# Substitutions in a minibinder against mycothiol acetyltransferase

The target is a mycothiol acetyltransferase from Vibrionales, and the sequence shown may be one domain of it. The binding site lies toward its N-terminus and comprises a helix bearing acidic and hydrophobic side chains, the loop and strand that follow, and a short segment near the start of the chain.

Target sequence: MQIRNAKVTDISSILELSMQINRQHHLGAPMVFAPASHGLADSEEYWLGLMLDPVGTFLVAVDAQQVVGFLVGKVTQNKGVSFIQSHKIARVNTIVVNDQVQSQGVGKALMKSFNQWAQASGAIELRLEVMEFNQQAKGFYESLGMETQSRTMSMRFEEN

Starting minibinder, 64 residues: SKEFIRRLARVVRRIFKEYGLEVLSVKEKDGYLYIRTEKGEESVNDAEFTPEQARELKKKFKSN

A model of the two together, with the target as the first chain:
């Protein structure tokens, strides 16, 4: 299993993996996430944009010549407000591992490679968001040493 | 496919515009993308088009 930079020719594999995570999120939080079959052309341009964004990185895990997972993220730095620290922060946008190869260390290898890139880019902190329904992903991140930093609270208004 | 190249070109235009580069054309020939801007023309192999290559293209266009 090898970690490498994504290429635009990986797009079909990335779209397939993205449908897995999109379906999971729609099933877990249908009031937030649309069904996975939504807008394939828009999805392609979205992922291509992330692949070509010079601010970030886009990694793929390859096993037996098959893309079995990906991670996309970036390093950002808050500037312009005195009450917020201006340190560089690495942020994972998306990490996906093919559900047929779970528990083979693919996610850990992707995160390790991203953390190395992020630290080389000057980041001192890694942040990501995980939905509350996704306890398996939360357990994975905790196993890597991550801790909850904040919570997004929501309330739906009733329709009359 | 020609439809994929058209979509890729649209993404390339959007990304490069964020760095102050107006893309005048994007053409594919024999597995290479030819990207023309007001600063000149550069090419990249389709199979090797990565974030790193996007950064390298930005540098090449800025130095012209």
């Amino acid at each position: 299993m090898q970690i490498r930079n994504a290429k635009v020719t990986d797009i079909s594999s990335i779209l397939e993996l993205s449908m897995q995570i999109n379906r999971q999120h729609h099933l877990g939080a249908p009031m937030v996430f649309a069904p996975a079959s939504h807008g394939l052309a828009d999805s392609e341009e979205y992922w291509l944009g992330l692949m070509l964004d010079p601010v970030g990185t886009f990694l793929v895990a390859v096993d037996a010549q098959q893309v079995v997972g990906f991670l996309v993220g970036k390093v950002t730095q808050n500037k312009g407000v005195s009450f917020i620290q201006s340190h560089k922060i690495a942020r994972v946008n998306t990490i996906v591992v093919n559900d047929q190869v779970q528990s083979q260390g693919v996610g850990k290898a992707l995160m390790k490679s991203f953390n190395q890139w992020a630290q080389a880019s000057g980041a001192i902190e890694l942040r990501l968001e995980v939905m509350e329904f996704n306890q398996q992903a939360k357990g994975f991140y905790e196993s890597l040493g991550m801790e909850t930093q904040s919570r997004t609270m929501s309330m739906r208004f009733e329709e009359n | 496919s020609k439809e994929f190249i058209r979509r890729l070109a649209r993404v390339v235009r959007r990304i490069f515009k964020e760095y102050g580069l107006e893309v005048l054309s994007v053409k594919e020939k024999d597995g290479y993308l030819y990207i023309r801007t007001e600063k000149g023309e550069e090419s990249v192999n389709d199979a090797e088009f990565t974030p790193e290559q996007a950064r390298e293209l930005k540098k090449k266009f800025k130095s012209n």

All structures and binding outcomes described here are computed, and none has been measured. Each mutant is made from the best design so far and compared with it.

## 1. Val11→Asp

Bearing Val11→Asp, the binder is predicted to bind less strongly. Val11, in the binder's first helix, rests against target Glu45 and Leu48. The mutant cannot be placed reliably, but a carboxylate plausibly suits neither an acidic nor a hydrophobic neighbour. Valine stays.

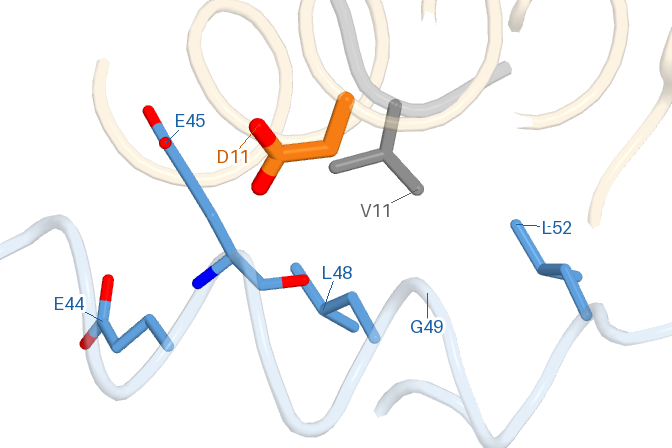
Val11→Asp, with the old side chain in gray, the new one in orange, and target residues including Glu45 and Leu48 in blue. Here and below, any dashes link polar atoms that lie close in one sampled model; a bond that most other predictions lack is treated as absent in the text.

## 2. Val11→Leu

In the modelled complex, Val11→Leu is an affinity-reducing change and is dropped. Leucine keeps the hydrophobic character but gives no dependable pose. With aspartate also disfavored, the space beside target Glu45 and Leu48 appears to suit a compact nonpolar group.

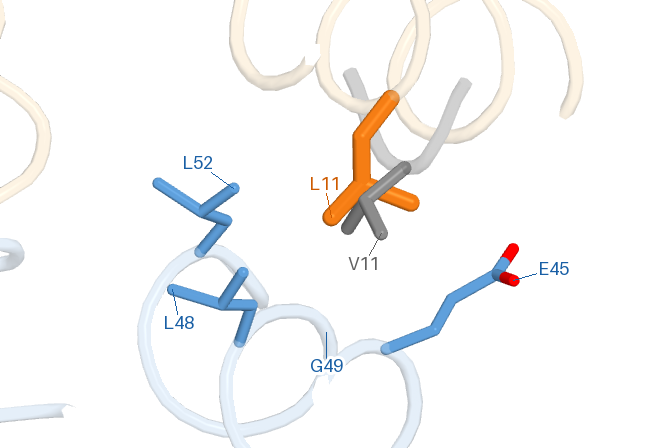
Val11→Leu beside target Glu45, Leu48, Gly49 and Leu52.

## 3. Arg55→Lys

Predicted affinity following Arg55→Lys turns out about the same. Arg55, in the binder's second helix, lies against target Pro54 and hydrogen-bonds to the target backbone at Pro54 and Gly56. Lysine preserves the charge, though its contacts are uncertain. Arginine is retained.

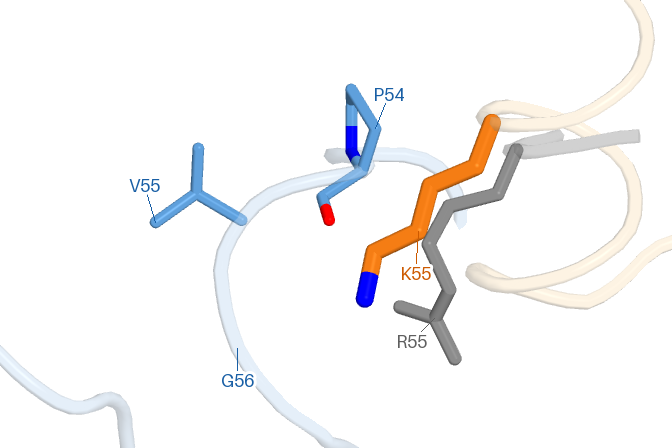
Arg55→Lys near target Pro54, Val55 and Gly56.

## 4. Phe4→Leu/Pro51→Glu

For Phe4→Leu/Pro51→Glu, binding is expected to deteriorate. Binder Phe4, in the first helix, covers target Ile11, Glu44 and Leu48, while binder Pro51, in the second, touches target Met51. The mutant has no trustworthy pose, and the effect of losing the aromatic ring cannot be separated from that of adding a charge. Neither substitution is kept.

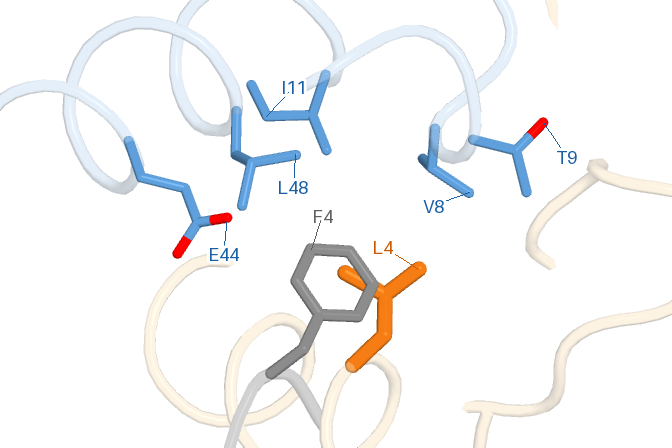
Phe4→Leu among target Val8, Ile11, Glu44 and Leu48.

## 5. Arg14→Met

With Arg14→Met, the binder is predicted to hold the target less tightly, so arginine stays. This first-helix residue only grazes target Glu45 and Gly49, and the placement of methionine is unresolved. Losing a positive charge near an acidic surface may matter, but the contacts do not explain the result.

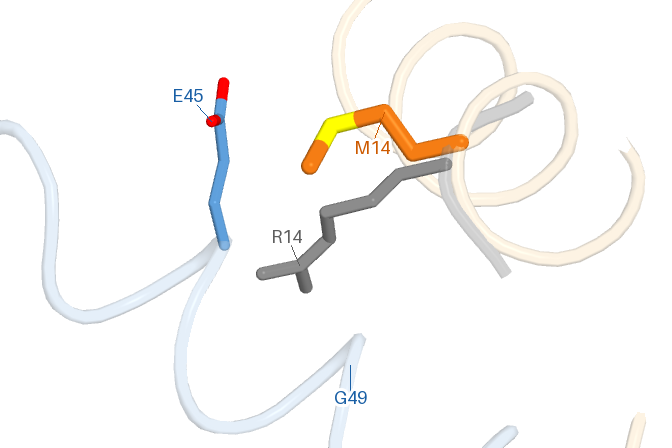
Arg14→Met near target Glu45 and Gly49.

## 6. Arg7→Asn/Arg55→Glu

Arg7→Asn/Arg55→Glu is computed to be roughly affinity-neutral and is not adopted. Binder Arg7, in the first helix, forms a salt bridge with target Glu44 and also touches target Glu45. Asparagine reaches only Glu44, to which it hydrogen-bonds.

Binder Glu55 gives up arginine's hydrogen bonds to the target backbone and only brushes target Pro54. Elsewhere, binder Pro51 gains contact with target Leu52, and binder Tyr19 loses contact with target Pro54. Neither arginine seems essential, although opposing effects could cancel.

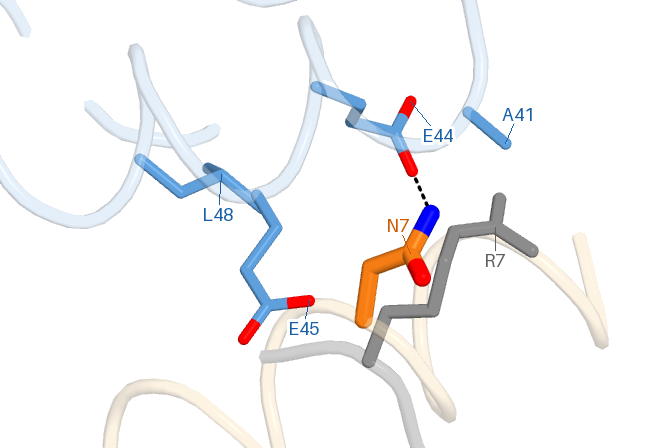
Arg7→Asn beside target Ala41, Glu44, Glu45 and Leu48.

## 7. Pro51→Lys

Computed affinity following Pro51→Lys turns out much higher. Where proline touches only target Met51, lysine hydrogen-bonds to the target backbone at Leu50, Asp53 and Val55 and lies along target Asp53, Pro54, Gly56 and Thr57. Its main chain also hydrogen-bonds to that of target Met51.

The ammonium group probably caps the end of the target helix, where exposed backbone carbonyls welcome a positive donor. Binder Ile15 also gains contact with target Asp53, although binder Glu18 now brings a like charge near that residue. This mutant becomes the best design so far.

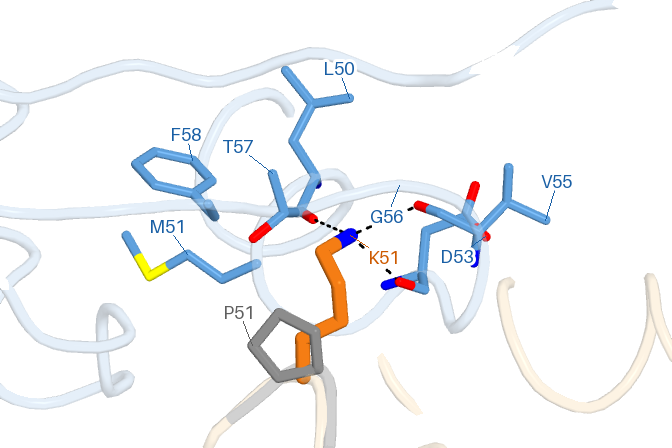
Pro51→Lys among target Leu50, Met51, Asp53, Val55, Gly56, Thr57 and Phe58.

## 8. Asp46→Ile

For Asp46→Ile, predicted binding improves greatly, and the substitution is carried forward. At this binder loop position, both side chains merely skim target Val8 and Thr9, while elsewhere binder Arg10 gains packing against target Glu45. Removing a charge from the interface rim may lower the cost of displacing water, but the contacts do not account for so large a gain.

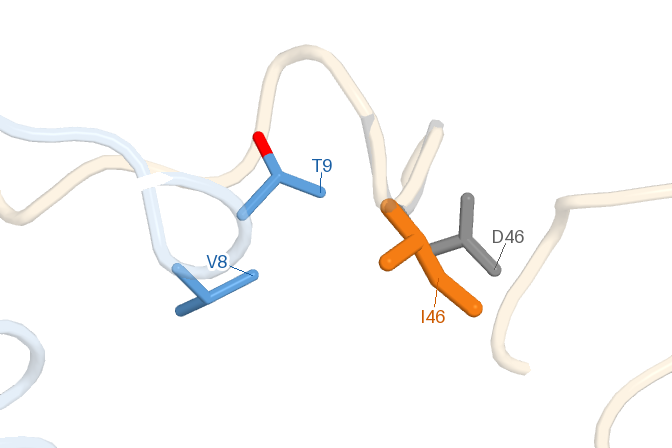
Asp46→Ile near target Val8 and Thr9.

## 9. Phe4→Leu/Ala47→Trp

Bearing Phe4→Leu/Ala47→Trp, the binder is expected to bind less strongly. Binder Phe4 now spans target Val8, Ile11 and Leu48, whereas leucine reaches only Leu48. In the binder loop, Ala47 hardly meets target Lys7 and Thr9, but tryptophan settles against Thr9, and binder Glu48 gains a salt bridge to target Lys7.

Both mutants containing Phe4→Leu fare worse, which suggests that the ring matters, although neither isolates it. The pair is discarded.

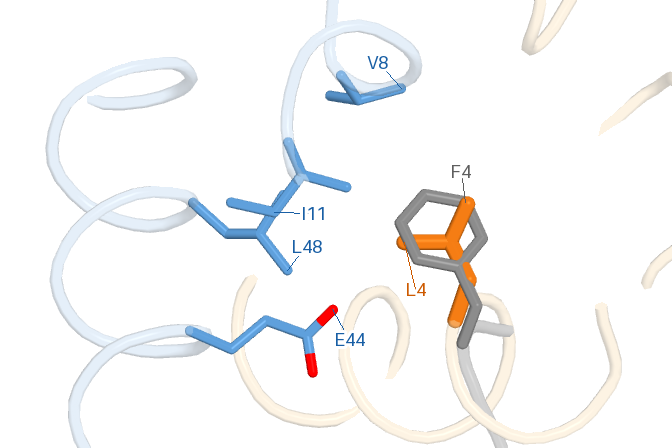
Phe4→Leu beside target Val8, Ile11, Glu44 and Leu48.

## 10. Tyr19→Arg

In the modelled complex, Tyr19→Arg is a strongly affinity-reducing change. Binder Tyr19, in the first helix, hydrogen-bonds to target Asp53 and rests on target Pro54. Arginine keeps the proline contact and forms a salt bridge with the aspartate. However, binder Arg14 loses a hydrogen bond to the backbone of target Glu45, and binder Ile15 parts from target Gly49.

A flexible charged chain may be a poor replacement for a rigid ring against proline. Tyrosine stays.

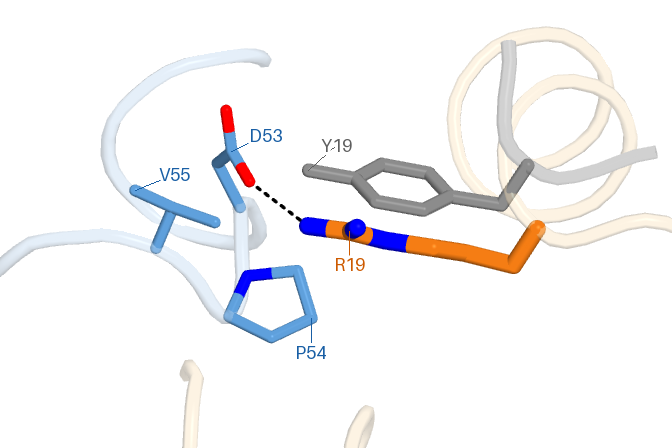
Tyr19→Arg beside target Asp53, Pro54 and Val55.

## 11. Ala54→Met/Lys58→Ile

Predicted affinity following Ala54→Met/Lys58→Ile is higher, and both second-helix substitutions join the best design so far. Binder Ala54 touches only target Leu52, while methionine extends to target Pro54 as well. Binder residue 58 remains at the fringe of that proline.

Binder Ile15 shifts from target Gly49 and Asp53 to Pro54, binder Lys51 reaches target Phe58, and binder Arg14 loses its hydrogen bond to the target backbone. Fuller hydrophobic coverage is a plausible cause, but neither substitution can be credited alone.

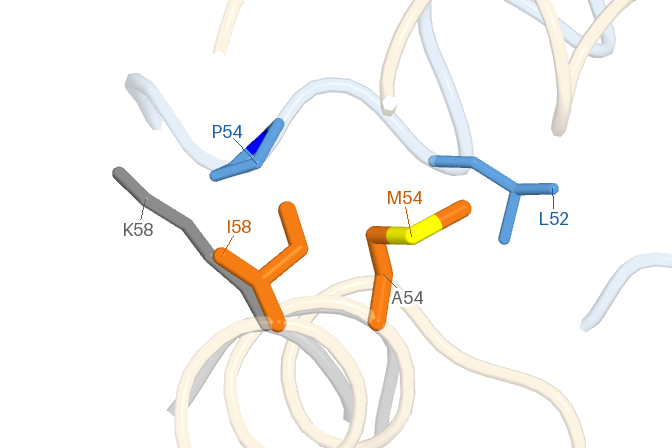
Ala54→Met/Lys58→Ile near target Leu52 and Pro54.

## 12. Glu52→Asp/Met54→Ile

For Glu52→Asp/Met54→Ile, binding is expected to persist essentially unchanged. Binder Glu52, in the second helix, has no lasting target contact. Aspartate hydrogen-bonds to target Asn5, which binder Thr50 now touches too. Isoleucine covers target Leu52 and Pro54 as methionine does. The added contacts bring no evident net benefit, and the pair is not kept.

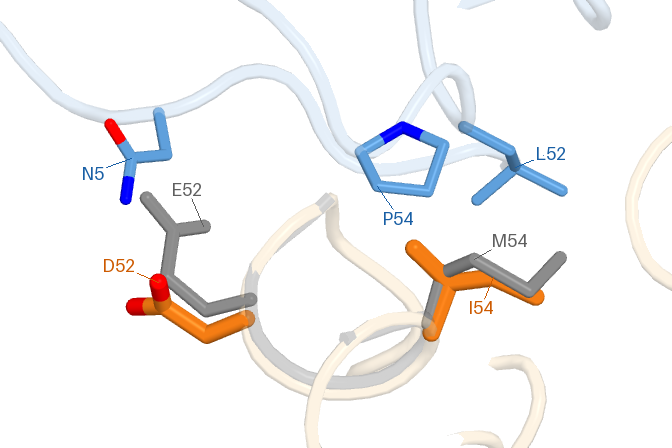
Glu52→Asp/Met54→Ile with target Asn5, Leu52 and Pro54.

## 13. Arg14→Tyr

With Arg14→Tyr, the binder is predicted to bind about as strongly, and arginine remains. Its marginal contact with target Glu45 and Gly49 gives way to no stable contact at all. Positive charge therefore seems unnecessary here, at least in this design, and the earlier methionine result stays unexplained.

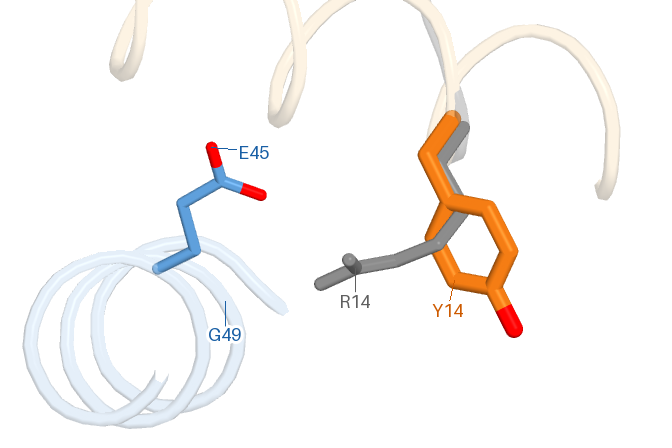
Arg14→Tyr near target Glu45 and Gly49.

## 14. Arg36→Lys/Met54→Ile

Arg36→Lys/Met54→Ile is modelled as roughly affinity-neutral and is set aside. Binder residue 36, in the second strand, makes no persistent target contact in either form. Isoleucine again meets target Leu52 and Pro54, although binder Lys51 loses its packing against target Asp53. Either hydrophobic side chain appears adequate at binder position 54.

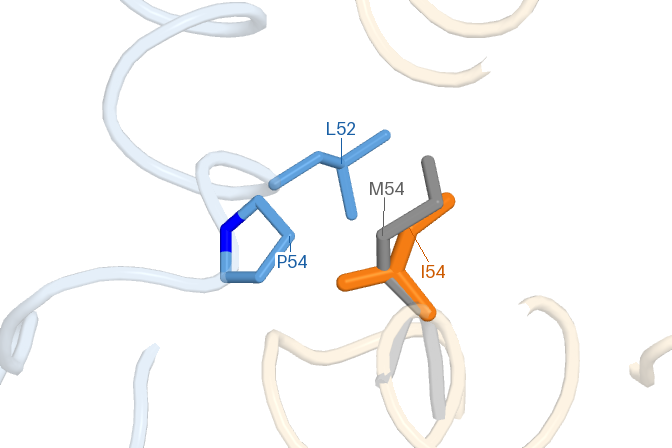
Met54→Ile beside target Leu52 and Pro54.

## 15. Arg10→Tyr

Computed affinity following Arg10→Tyr turns out much the same. Binder Arg10, in the first helix, both lies against target Glu45 and forms a salt bridge with it. Tyrosine keeps only the packing, suggesting that the ion pair is dispensable. The substitution is not adopted.

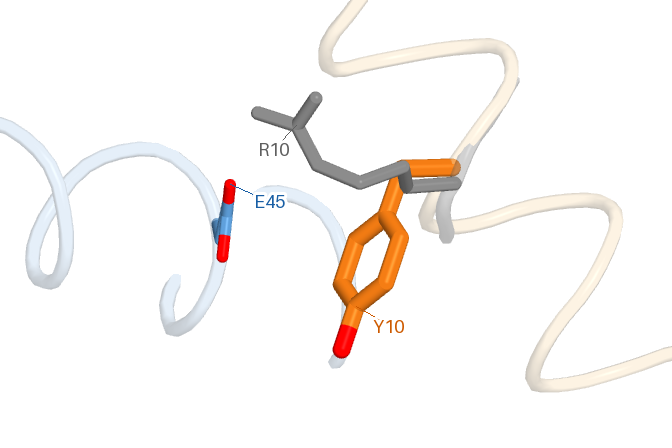
Arg10→Tyr beside target Glu45.

## 16. Glu52→Asn

For Glu52→Asn, predicted binding stays about level. Unlike glutamate, asparagine makes glancing contact with target Asn5, and binder Thr50 again comes to rest against that residue. This edge of the site seems to offer little, and glutamate is retained.

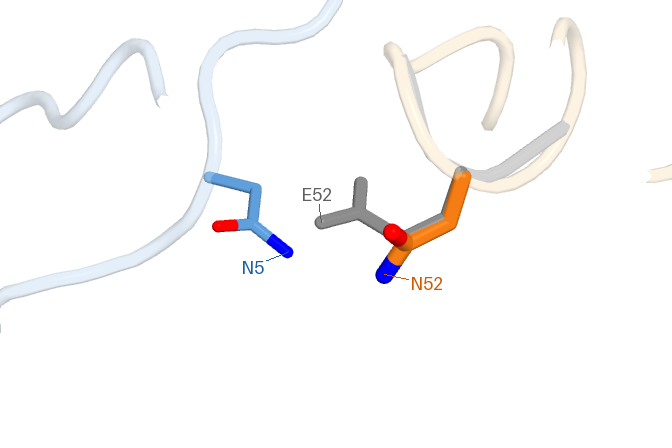
Glu52→Asn near target Asn5.

## 17. Phe49→Arg

Bearing Phe49→Arg, the binder is predicted to bind far less strongly. Phe49, in the binder loop, nestles against target Val8 and Leu52 and shares a main-chain hydrogen bond with that valine. Arginine loses these interactions and touches target Asn5 instead, probably because its charge is unsuited to the hydrophobic patch.

Other contacts rearrange: binder Phe4, Leu8 and Ile46 gain target Glu44, Leu48 and Val8, respectively. Binder Arg10 loses packing against target Glu45, as does binder Lys51 against target Met51 and Asp53. Phenylalanine stays.

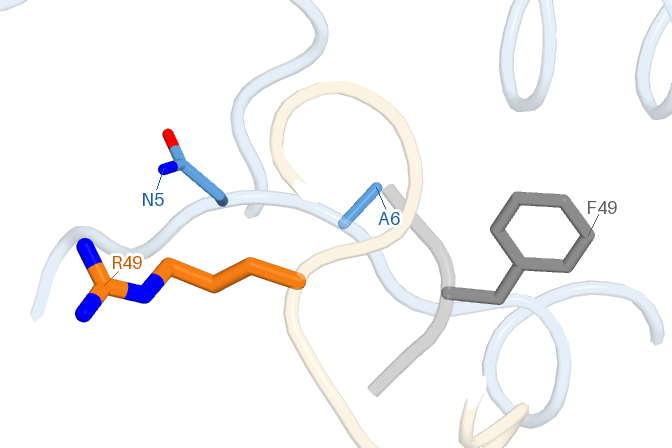
Phe49→Arg near target Asn5 and Ala6, with the old binder superposed on the new pose.

## Final design and target preferences

The best design overall is mutant 11, which carries Asp46→Ile/Pro51→Lys/Ala54→Met/Lys58→Ile. It is predicted to bind far better than the starting design, and its interface is modelled with confidence.

Final sequence: SKEFIRRLARVVRRIFKEYGLEVLSVKEKDGYLYIRTEKGEESVNIAEFTKEQMRELIKKFKSN

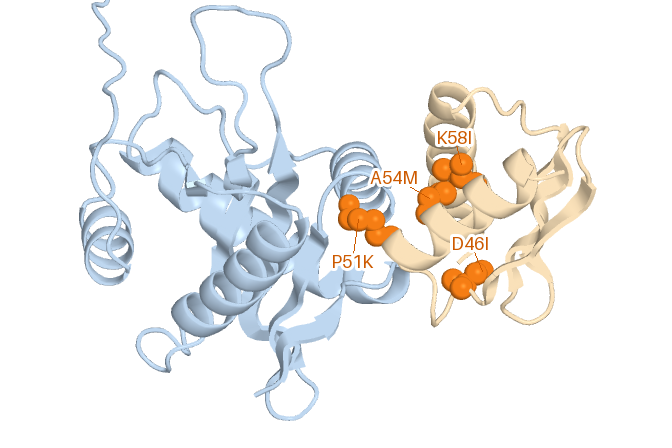
The final complex, with the target in pale blue, the binder in pale orange, and side chains that differ from the start as orange spheres.

The predictions favor a lysine at binder position 51, donating hydrogen bonds to the backbone where the target helix ends. Around it they favor aromatic binder residues: Phe49 against target Val8 and Leu52, Tyr19 against target Pro54 and, less certainly, Phe4 against target Val8, Ile11 and Leu48. They also prefer a compact valine at binder position 11 and isoleucine over aspartate at 46. Methionine or isoleucine suits binder position 54, in combination with isoleucine at 58.

Binder positions 7, 10, 52 and 55 appear more tolerant, and their salt bridges and hydrogen bonds are a poor guide to predicted affinity. The substitutions to avoid in the binder are arginine at 19 or 49 above all, followed by aspartate or leucine at 11 and methionine at 14.